# Minibinder design against a bacterial nucleotidyltransferase family protein

Target sequence: MLRALSAAGADFLLVGAYAMAAHGVPRATGDLDIWVRPARDNAARVLRALATFGAPLGDLTAADLATPGTVFQLGLAPRRIDILTAIDGVTFETAWRRRVRGHLDDVNVPVIGRTELLRNKRVLGRPKDLVDIGLLARRPARKKRPPRRPRSRR

Starting binder: MKKMKLYKFEYEAYARKLNDGEEEYVELSEEEVVGYADNAPPNAKVYVYNDNGDTYYVEIRRRKLK

This is the structural model for those sequences.
């Protein structure tokens, strides 16, 4: 899935359990949670990536993937794959600007930043999220960040 | 449509099993609603494809309680 998204040029962020691991808090393997930019051009890239991966799309459309609030869940062993167009408490553009580099399955992938991960978990506030907040607070913030765009870029 | 309270949230969920061109109402357990709504925003449309070939469409509404 991650290779297919990268090859299609889709903008995405790892969130959830794999984002916890990227910030130094390992989790038992769970769902692969992928947050995609809810925009028309990106939705088309995500659909191509899903098709290349061999996912059955059913009634899923580019318009759905361009709309915040759509979730596509693919239950494959050993893990479920979730494609999300929104999470609580954070906009995609804010999280994109503060993304960090992570590694999964020998692939470099963008990951939600520590601040945005904490914000999402504080808004959810379930017992498991409160545990995660505590564990993240005991870890130093990661110092690596994506390169900032120069002012003259368009 | 089923309402349930979990932690500081109230969930409303509607699920349909989609098999071979037919739609069938499905009653979800609390565990299933939480599983489908995990990481999802308050108003979510969830398209589910299970590895056993079952397909579901789930609408979830979540609101924060006091």
């Amino acid at each position: 899935m991650l290779r297919a998204l990268s090859a299609a040029g889709a903008d995405f962020l790892l969130v959830g359990a794999y984002a916890m691991a990227a910030h130094g808090v390992p989790r038992a393997t769970g769902d692969l949670d992928i947050w995609v930019r809810p925009a028309r051009d990106n939705a088309a890239r995500v659909l191509r990536a899903l098709a290349t991966f061999g996912a059955p799309l059913g009634d899923l459309t580019a318009a759905d993937l361009a709309t915040p609030g759509t979730v596509f869940q693919l239950g494959l062993a050993p893990r479920r794959i979730d494609i999300l167009t929104a999470i609580d408490g954070v906009t995609f553009e804010t999280a994109w600007r503060r993304r960090v580099r992570g590694h999964l399955d020998d692939v470099n992938v963008p990951v939600i930043g520590r601040t945005e991960l904490l914000r999402n978990k504080r808004v959810l506030g379930r017992p498991k999220d409160l545990v995660d907040i505590g564990l993240l607070a005991r870890r130093p913030a990661r110092k690596k960040r994506p390169p900032r765009r120069p002012r003259s870029r368009r | 449509m089923k309402k349930m309270k979990l932690y500081k949230f109230e969930y409303e969920a509607y699920a349909r099993k989609l098999n071979d061109g037919e739609e069938e109402y499905v009653e979800l357990s609390e565990e299933e609603v939480v599983g489908y709504a995990d990481n999802a925003p308050p108003n979510a449309k969830v398209y589910v494809y299970n590895d056993n070939g079952d397909t579901y469409y789930v609408e979830i509404r979540r609101r924060k309680l006091k």

All structures and binding effects described here are computational predictions, not measurements.

## Trial 1: G35Y/A40L

In the binder's helix, G35 hydrogen-bonds through its backbone to target R80, while loop residue A40 only grazes target V71 and D88. The modelled interface deteriorates sharply. The variant cannot be placed reliably, so its contacts are unknown, but two bulkier side chains may crowd this surface.

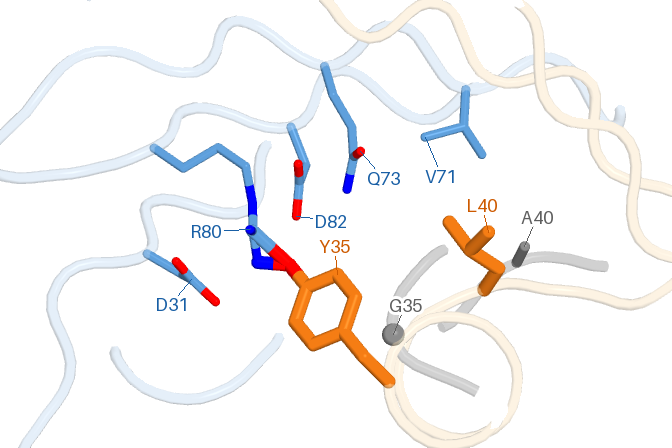
G35Y/A40L near target V71, Q73, R80 and D82, with old side chains in gray, new ones in orange and target residues in blue. Each close-up shows one of several predicted models, with close polar atoms joined by dashes; only those that persist from model to model count as bonds in the text.

## Trial 2: D38S/Y49E

Binder D38 forms salt bridges with target R126 and K128. Binder Y49 lies against target P56 and L74, its backbone pairing with Q73 and G75. The result is a large predicted loss, with no dependable binding geometry. Serine cannot keep the salt bridges, and glutamate brings charge to a nonpolar patch, so either change could be responsible.

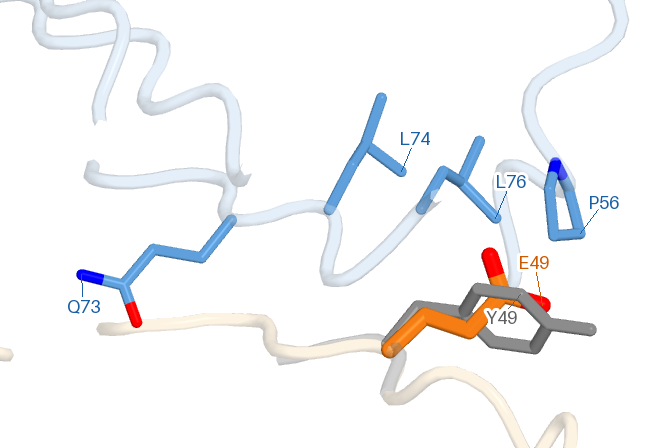
Y49E beside target P56, Q73, L74 and L76.

## Trial 3: P41R/Y49W

The binder's loop residue P41 rests on target G69 and A86, and its Y49 on target P56 and L74. Changing both is predicted to impair binding. The docking becomes uncertain, perhaps because the loop loses proline's rigidity or because tryptophan is too bulky.

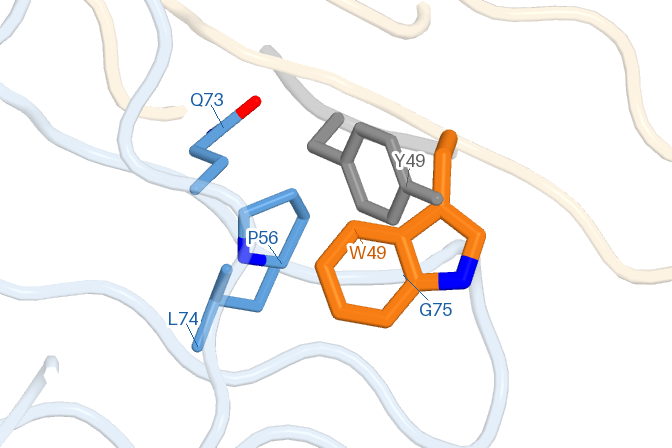
Y49W with target P56, Q73, L74 and G75.

## Trial 4: Y36M/V46E

Binder Y36 makes a backbone hydrogen bond to target Q73, and binder V46 sits against target V71 and Q73. Predicted binding suffers badly, and no convincing complex emerges. One plausible cost is partly burying a glutamate against target V71, though losing the aromatic ring at binder position 36 could also matter.

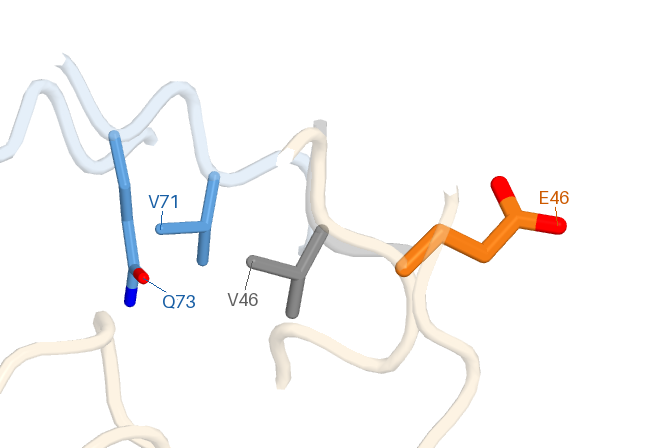
V46E laid onto the earlier design's pose, next to target V71 and Q73.

## Trial 5: K8R/D38S

Binder K8 touches target G125, and binder D38 pairs with the target's positive R126 and K128. A predicted loss follows, and the binder's placement is unresolved. Both trials containing D38S lose ground, which suggests that the salt bridges matter, although neither tests that change alone.

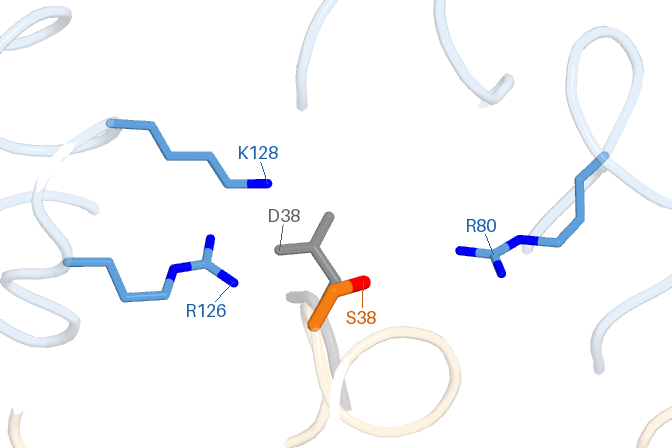
D38S with target R80, R126 and K128.

## Trial 6: Y7D/G35Q

Y7, in a binder loop, leans on target R126 and P127, while the backbone of binder G35 bonds to target R80. The modelled interface improves greatly, and this variant replaces the starting binder as the working design.

D7 keeps the contact with target P127, while Q35 only brushes target Q73 and R80. Elsewhere, binder F9 reaches target R126, binder D38 adds a backbone hydrogen bond to the same arginine, and binder N39 bonds to target D82. Aspartate probably suits the positive surroundings of target R126 and K128, but its contribution cannot be separated from that of Q35.

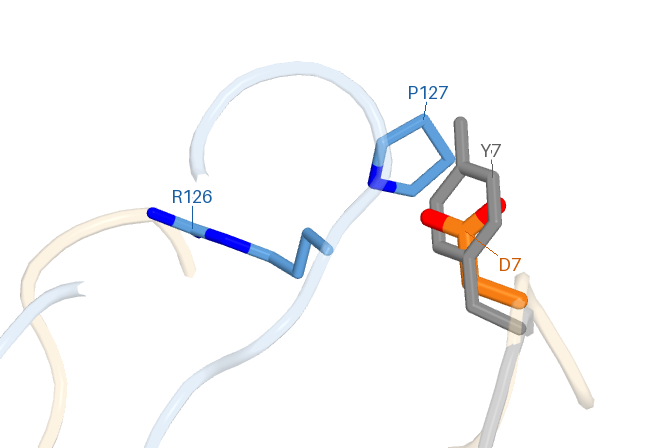
Y7D beside target R126 and P127.

## Trial 7: V46I/Y47F

Both positions lie on the binder strand that pairs with the target. V46 contacts target V71 and Q73, while Y47 covers target L60, D64 and T70 and hydrogen-bonds to D64. Predicted binding is essentially unchanged, so the working design stays.

I46 and F47 keep the same packing partners, but the hydrogen bond to target D64 disappears. The tyrosine hydroxyl seems dispensable, unless isoleucine compensates for it.

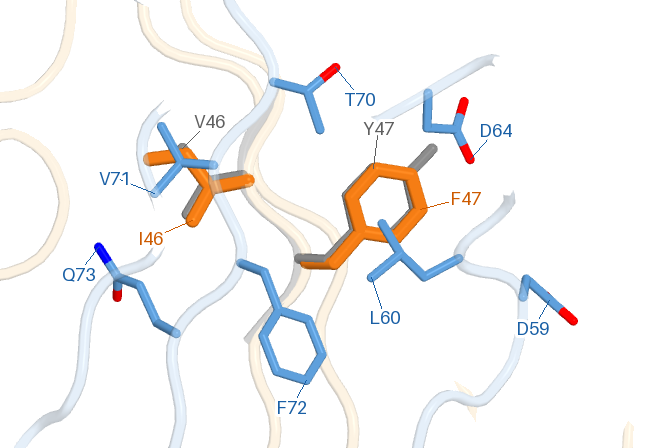
V46I/Y47F among target L60, D64, T70, V71 and Q73.

## Trial 8: K45L/V48K

On the same binder strand, K45 pairs backbone to backbone with target G69 and V71, and V48 rests against target Q73. The modelled interface deteriorates.

L45 preserves the pairing. K48 gains a hydrogen bond to the backbone of target G75 but puts its positive charge near target R80, and that repulsion may outweigh the new bond. Binder N39 also loses its hold on target D82 and L84.

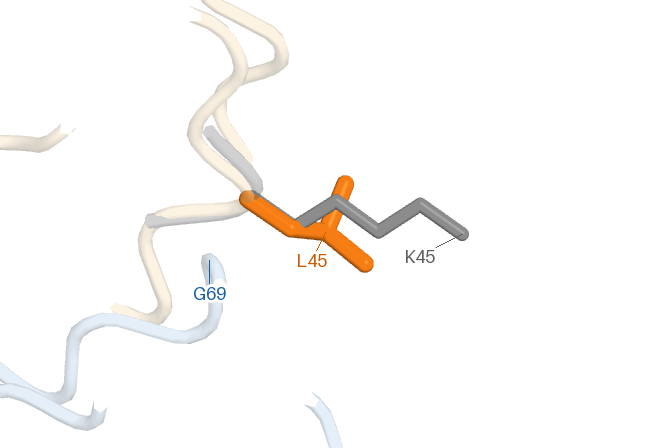
K45L next to target G69.

## Trial 9: P42K/R62L

Binder P42 makes only glancing contact with target D88, whereas binder R62 forms a salt bridge with it. These changes are predicted to impair binding severely. No trustworthy pose remains to inspect, but leucine cannot replace that charge pair, and the loop may loosen without proline.

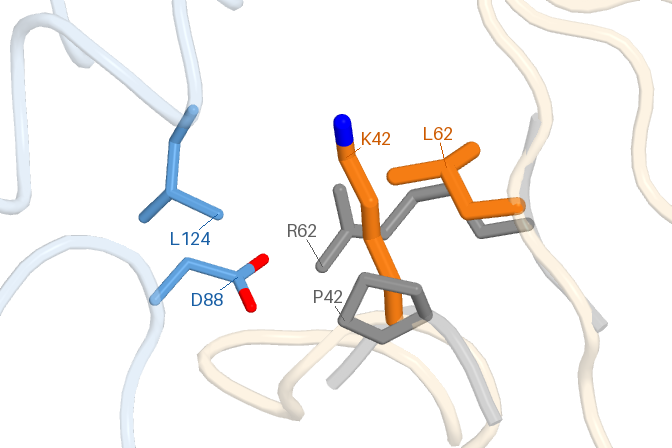
P42K/R62L with target D88 and L124.

## Trial 10: K8Y/Y49F

Binder K8 contacts target G125. In the working design, Y49 spans target P56, L57, G58 and F72 and hydrogen-bonds to the L57 backbone. The trial yields a predicted loss.

F49 retains the packing but lacks that hydrogen bond, and Y8 hardly reaches target G125. The hydroxyl may help anchor a ring at position 49, though the poorer contact at position 8 could also contribute.

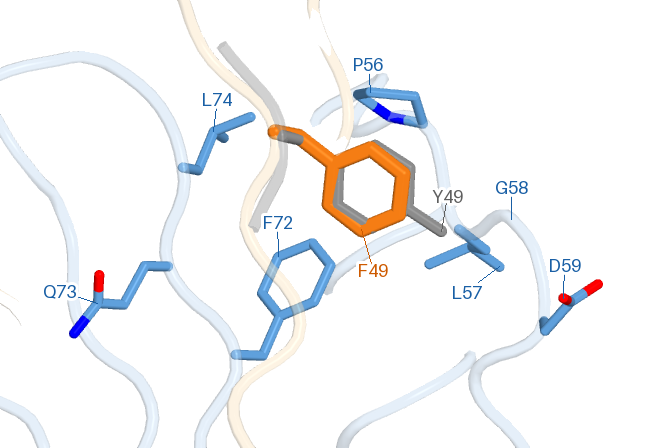
Y49F against target P56, L57, G58 and F72.

## Trial 11: D7L/N43S

Binder D7 touches target P127, and binder N43 lies just within reach of target G69. Here the modelled interface deteriorates greatly.

L7 and S43 make much the same contacts, which leaves the size of the loss unexplained. Nearby, binder F9 loses target R126, and binder N39 loses target D82 and L84. Removing a negative charge beside the target's basic residues is a possible cause.

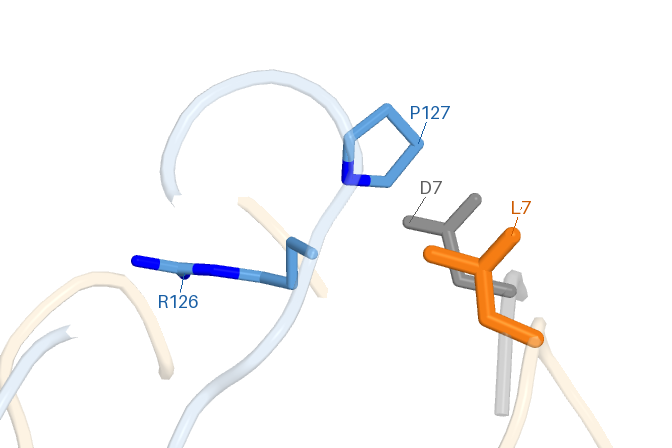
D7L beside target R126 and P127.

## Trial 12: K45E/Y49M

Binder K45 engages target G69 and V71 through its backbone, while the ring of binder Y49 covers target P56, L57, G58 and F72. Together the changes are predicted to impair binding.

Strand pairing survives at both positions. M49 still touches target P56 and F72 but gives up L57 and G58, including the hydrogen bond. Leaving that loop uncovered may be the cost, alongside any effect of reversing the charge at position 45.

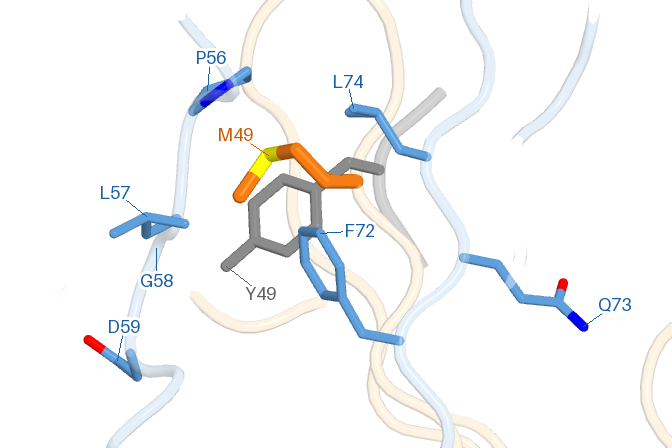
Y49M with target P56, L57, G58 and F72.

## Trial 13: P42L/N43H

Binder P42 and N43 skim target D88 and G69, respectively. Replacing them brings a large predicted loss.

L42 gains packing and a backbone hydrogen bond with target D88, while H43 stays peripheral. However, binder D7 leaves target P127, binder D38 and N39 lose hydrogen bonds, and binder R62 comes close to the like-charged target R126. Removing proline may reshape the loop, trading a local contact for a poorer overall fit.

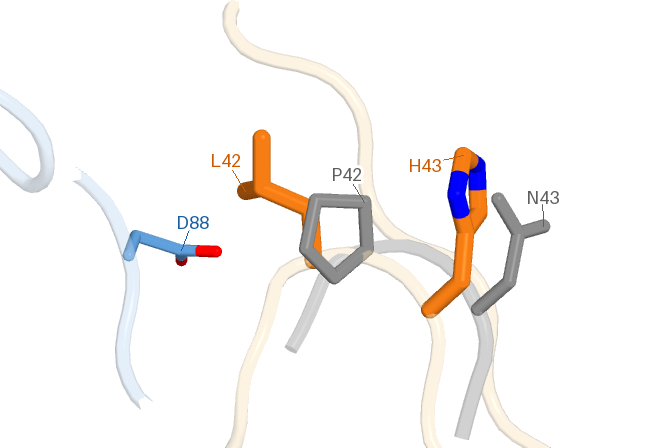
P42L/N43H near target D88.

## Trial 14: Y49A/T55F

Binder Y49 covers target P56, L57, G58 and F72, whereas T55, on the next binder strand, has no consistent target contact. The result is a predicted gain, and both changes enter the working design.

A49 keeps the backbone pairing and the contact with target F72, while F55 takes over target P56, L57 and G58. The changes look complementary, with alanine making room for a ring supplied by another strand. This could explain why giving up tyrosine is tolerated here, whereas the methionine variant leaves part of the patch bare.

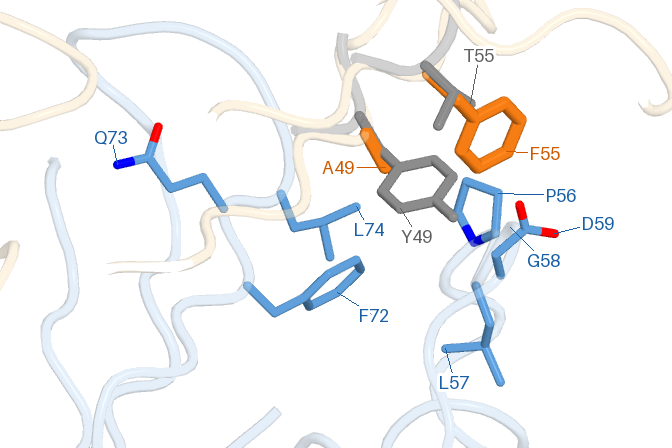
Y49A/T55F with target P56, L57, G58 and F72.

## Trial 15: D7R/A49S

Binder D7 sits against target P127, and binder A49 against target F72. With these two changes, the modelled interface deteriorates.

R7 still touches target P127, and S49 adds a hydrogen bond to the backbone of target P56, but binder F9 loses target L124. Arginine may be unwelcome near target R126 and K128, and serine's new bond may not repay the cost of burying its hydroxyl.

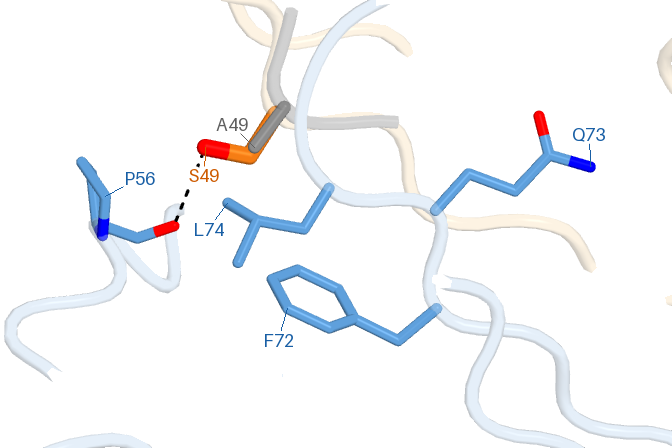
A49S among target P56, F72, Q73 and L74.

## Trial 16: Y47H/K64R

Binder Y47 now contacts target D59, L60, D64 and T70, with a hydrogen bond to D64. Binder K64 bonds to the backbone of target V123. The pair is predicted to improve binding and is carried into the working design.

H47 hydrogen-bonds to target D59 and lies against D59 and L60, while R64 keeps the bond to target V123. Binder A49 also reaches target P56, and binder D51 regains backbone pairing with target G75. The smaller ring may let the strand settle more closely, although arginine could share the credit.

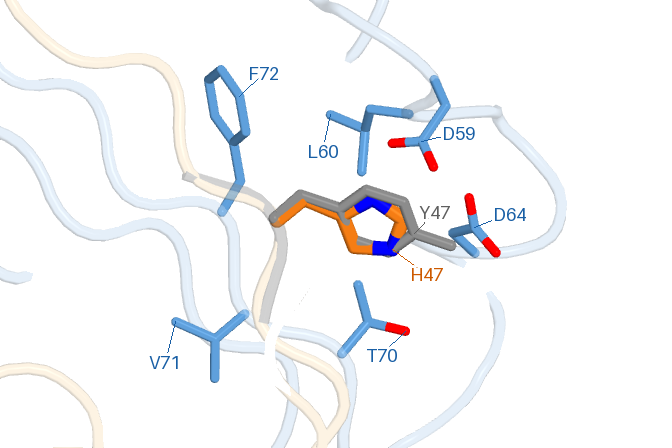
Y47H with target D59, L60, D64 and T70.

## Final design: Y7D/G35Q/Y47H/Y49A/T55F/K64R

The best design overall, a large predicted gain over the start, is: MKKMKLDKFEYEAYARKLNDGEEEYVELSEEEVVQYADNAPPNAKVHVANDNGDFYYVEIRRRRLK

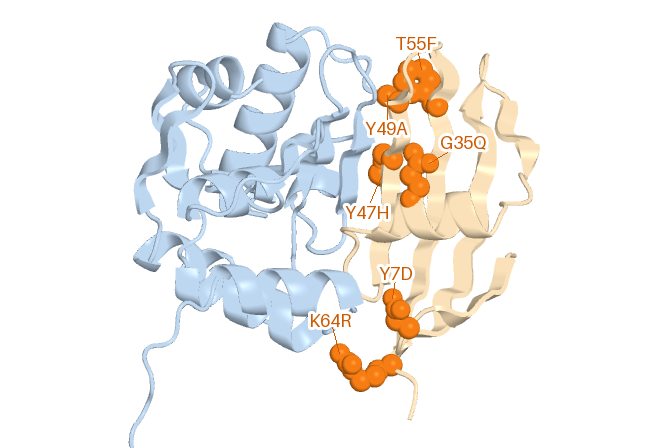
The whole final complex, with the target in pale blue, the binder in pale orange and side chains that differ from the start as orange spheres.

## What this target wants from a binder

The predictions favor a binder strand whose backbone, at positions 45, 47, 49 and 51, pairs with target G69, V71, Q73 and G75. Side-chain preferences are less certain, because every trial makes two changes. The models support valine or isoleucine at binder position 46 against target V71, and a ring at 47, with histidine reaching target D59. They also favor aromatic cover over target P56, L57 and G58, best supplied here by binder F55 beside a small A49.

Around that strand, the predictions favor complementary charges: acidic binder residues at 7 and 38 near target R126 and K128, and binder R62 opposite target D88. Binder F9 adds packing against target L124 and R126, and a long basic side chain at binder position 64 reaches the backbone of target V123.

The predicted losses argue against putting charge at binder positions 46 and 49, placing lysine at 48 near target R80, enlarging 35 and 40 together, or replacing the loop prolines at 41 and 42. An extra hydrogen bond is no assurance of a predicted gain when it comes with like charges close together or lost contacts elsewhere.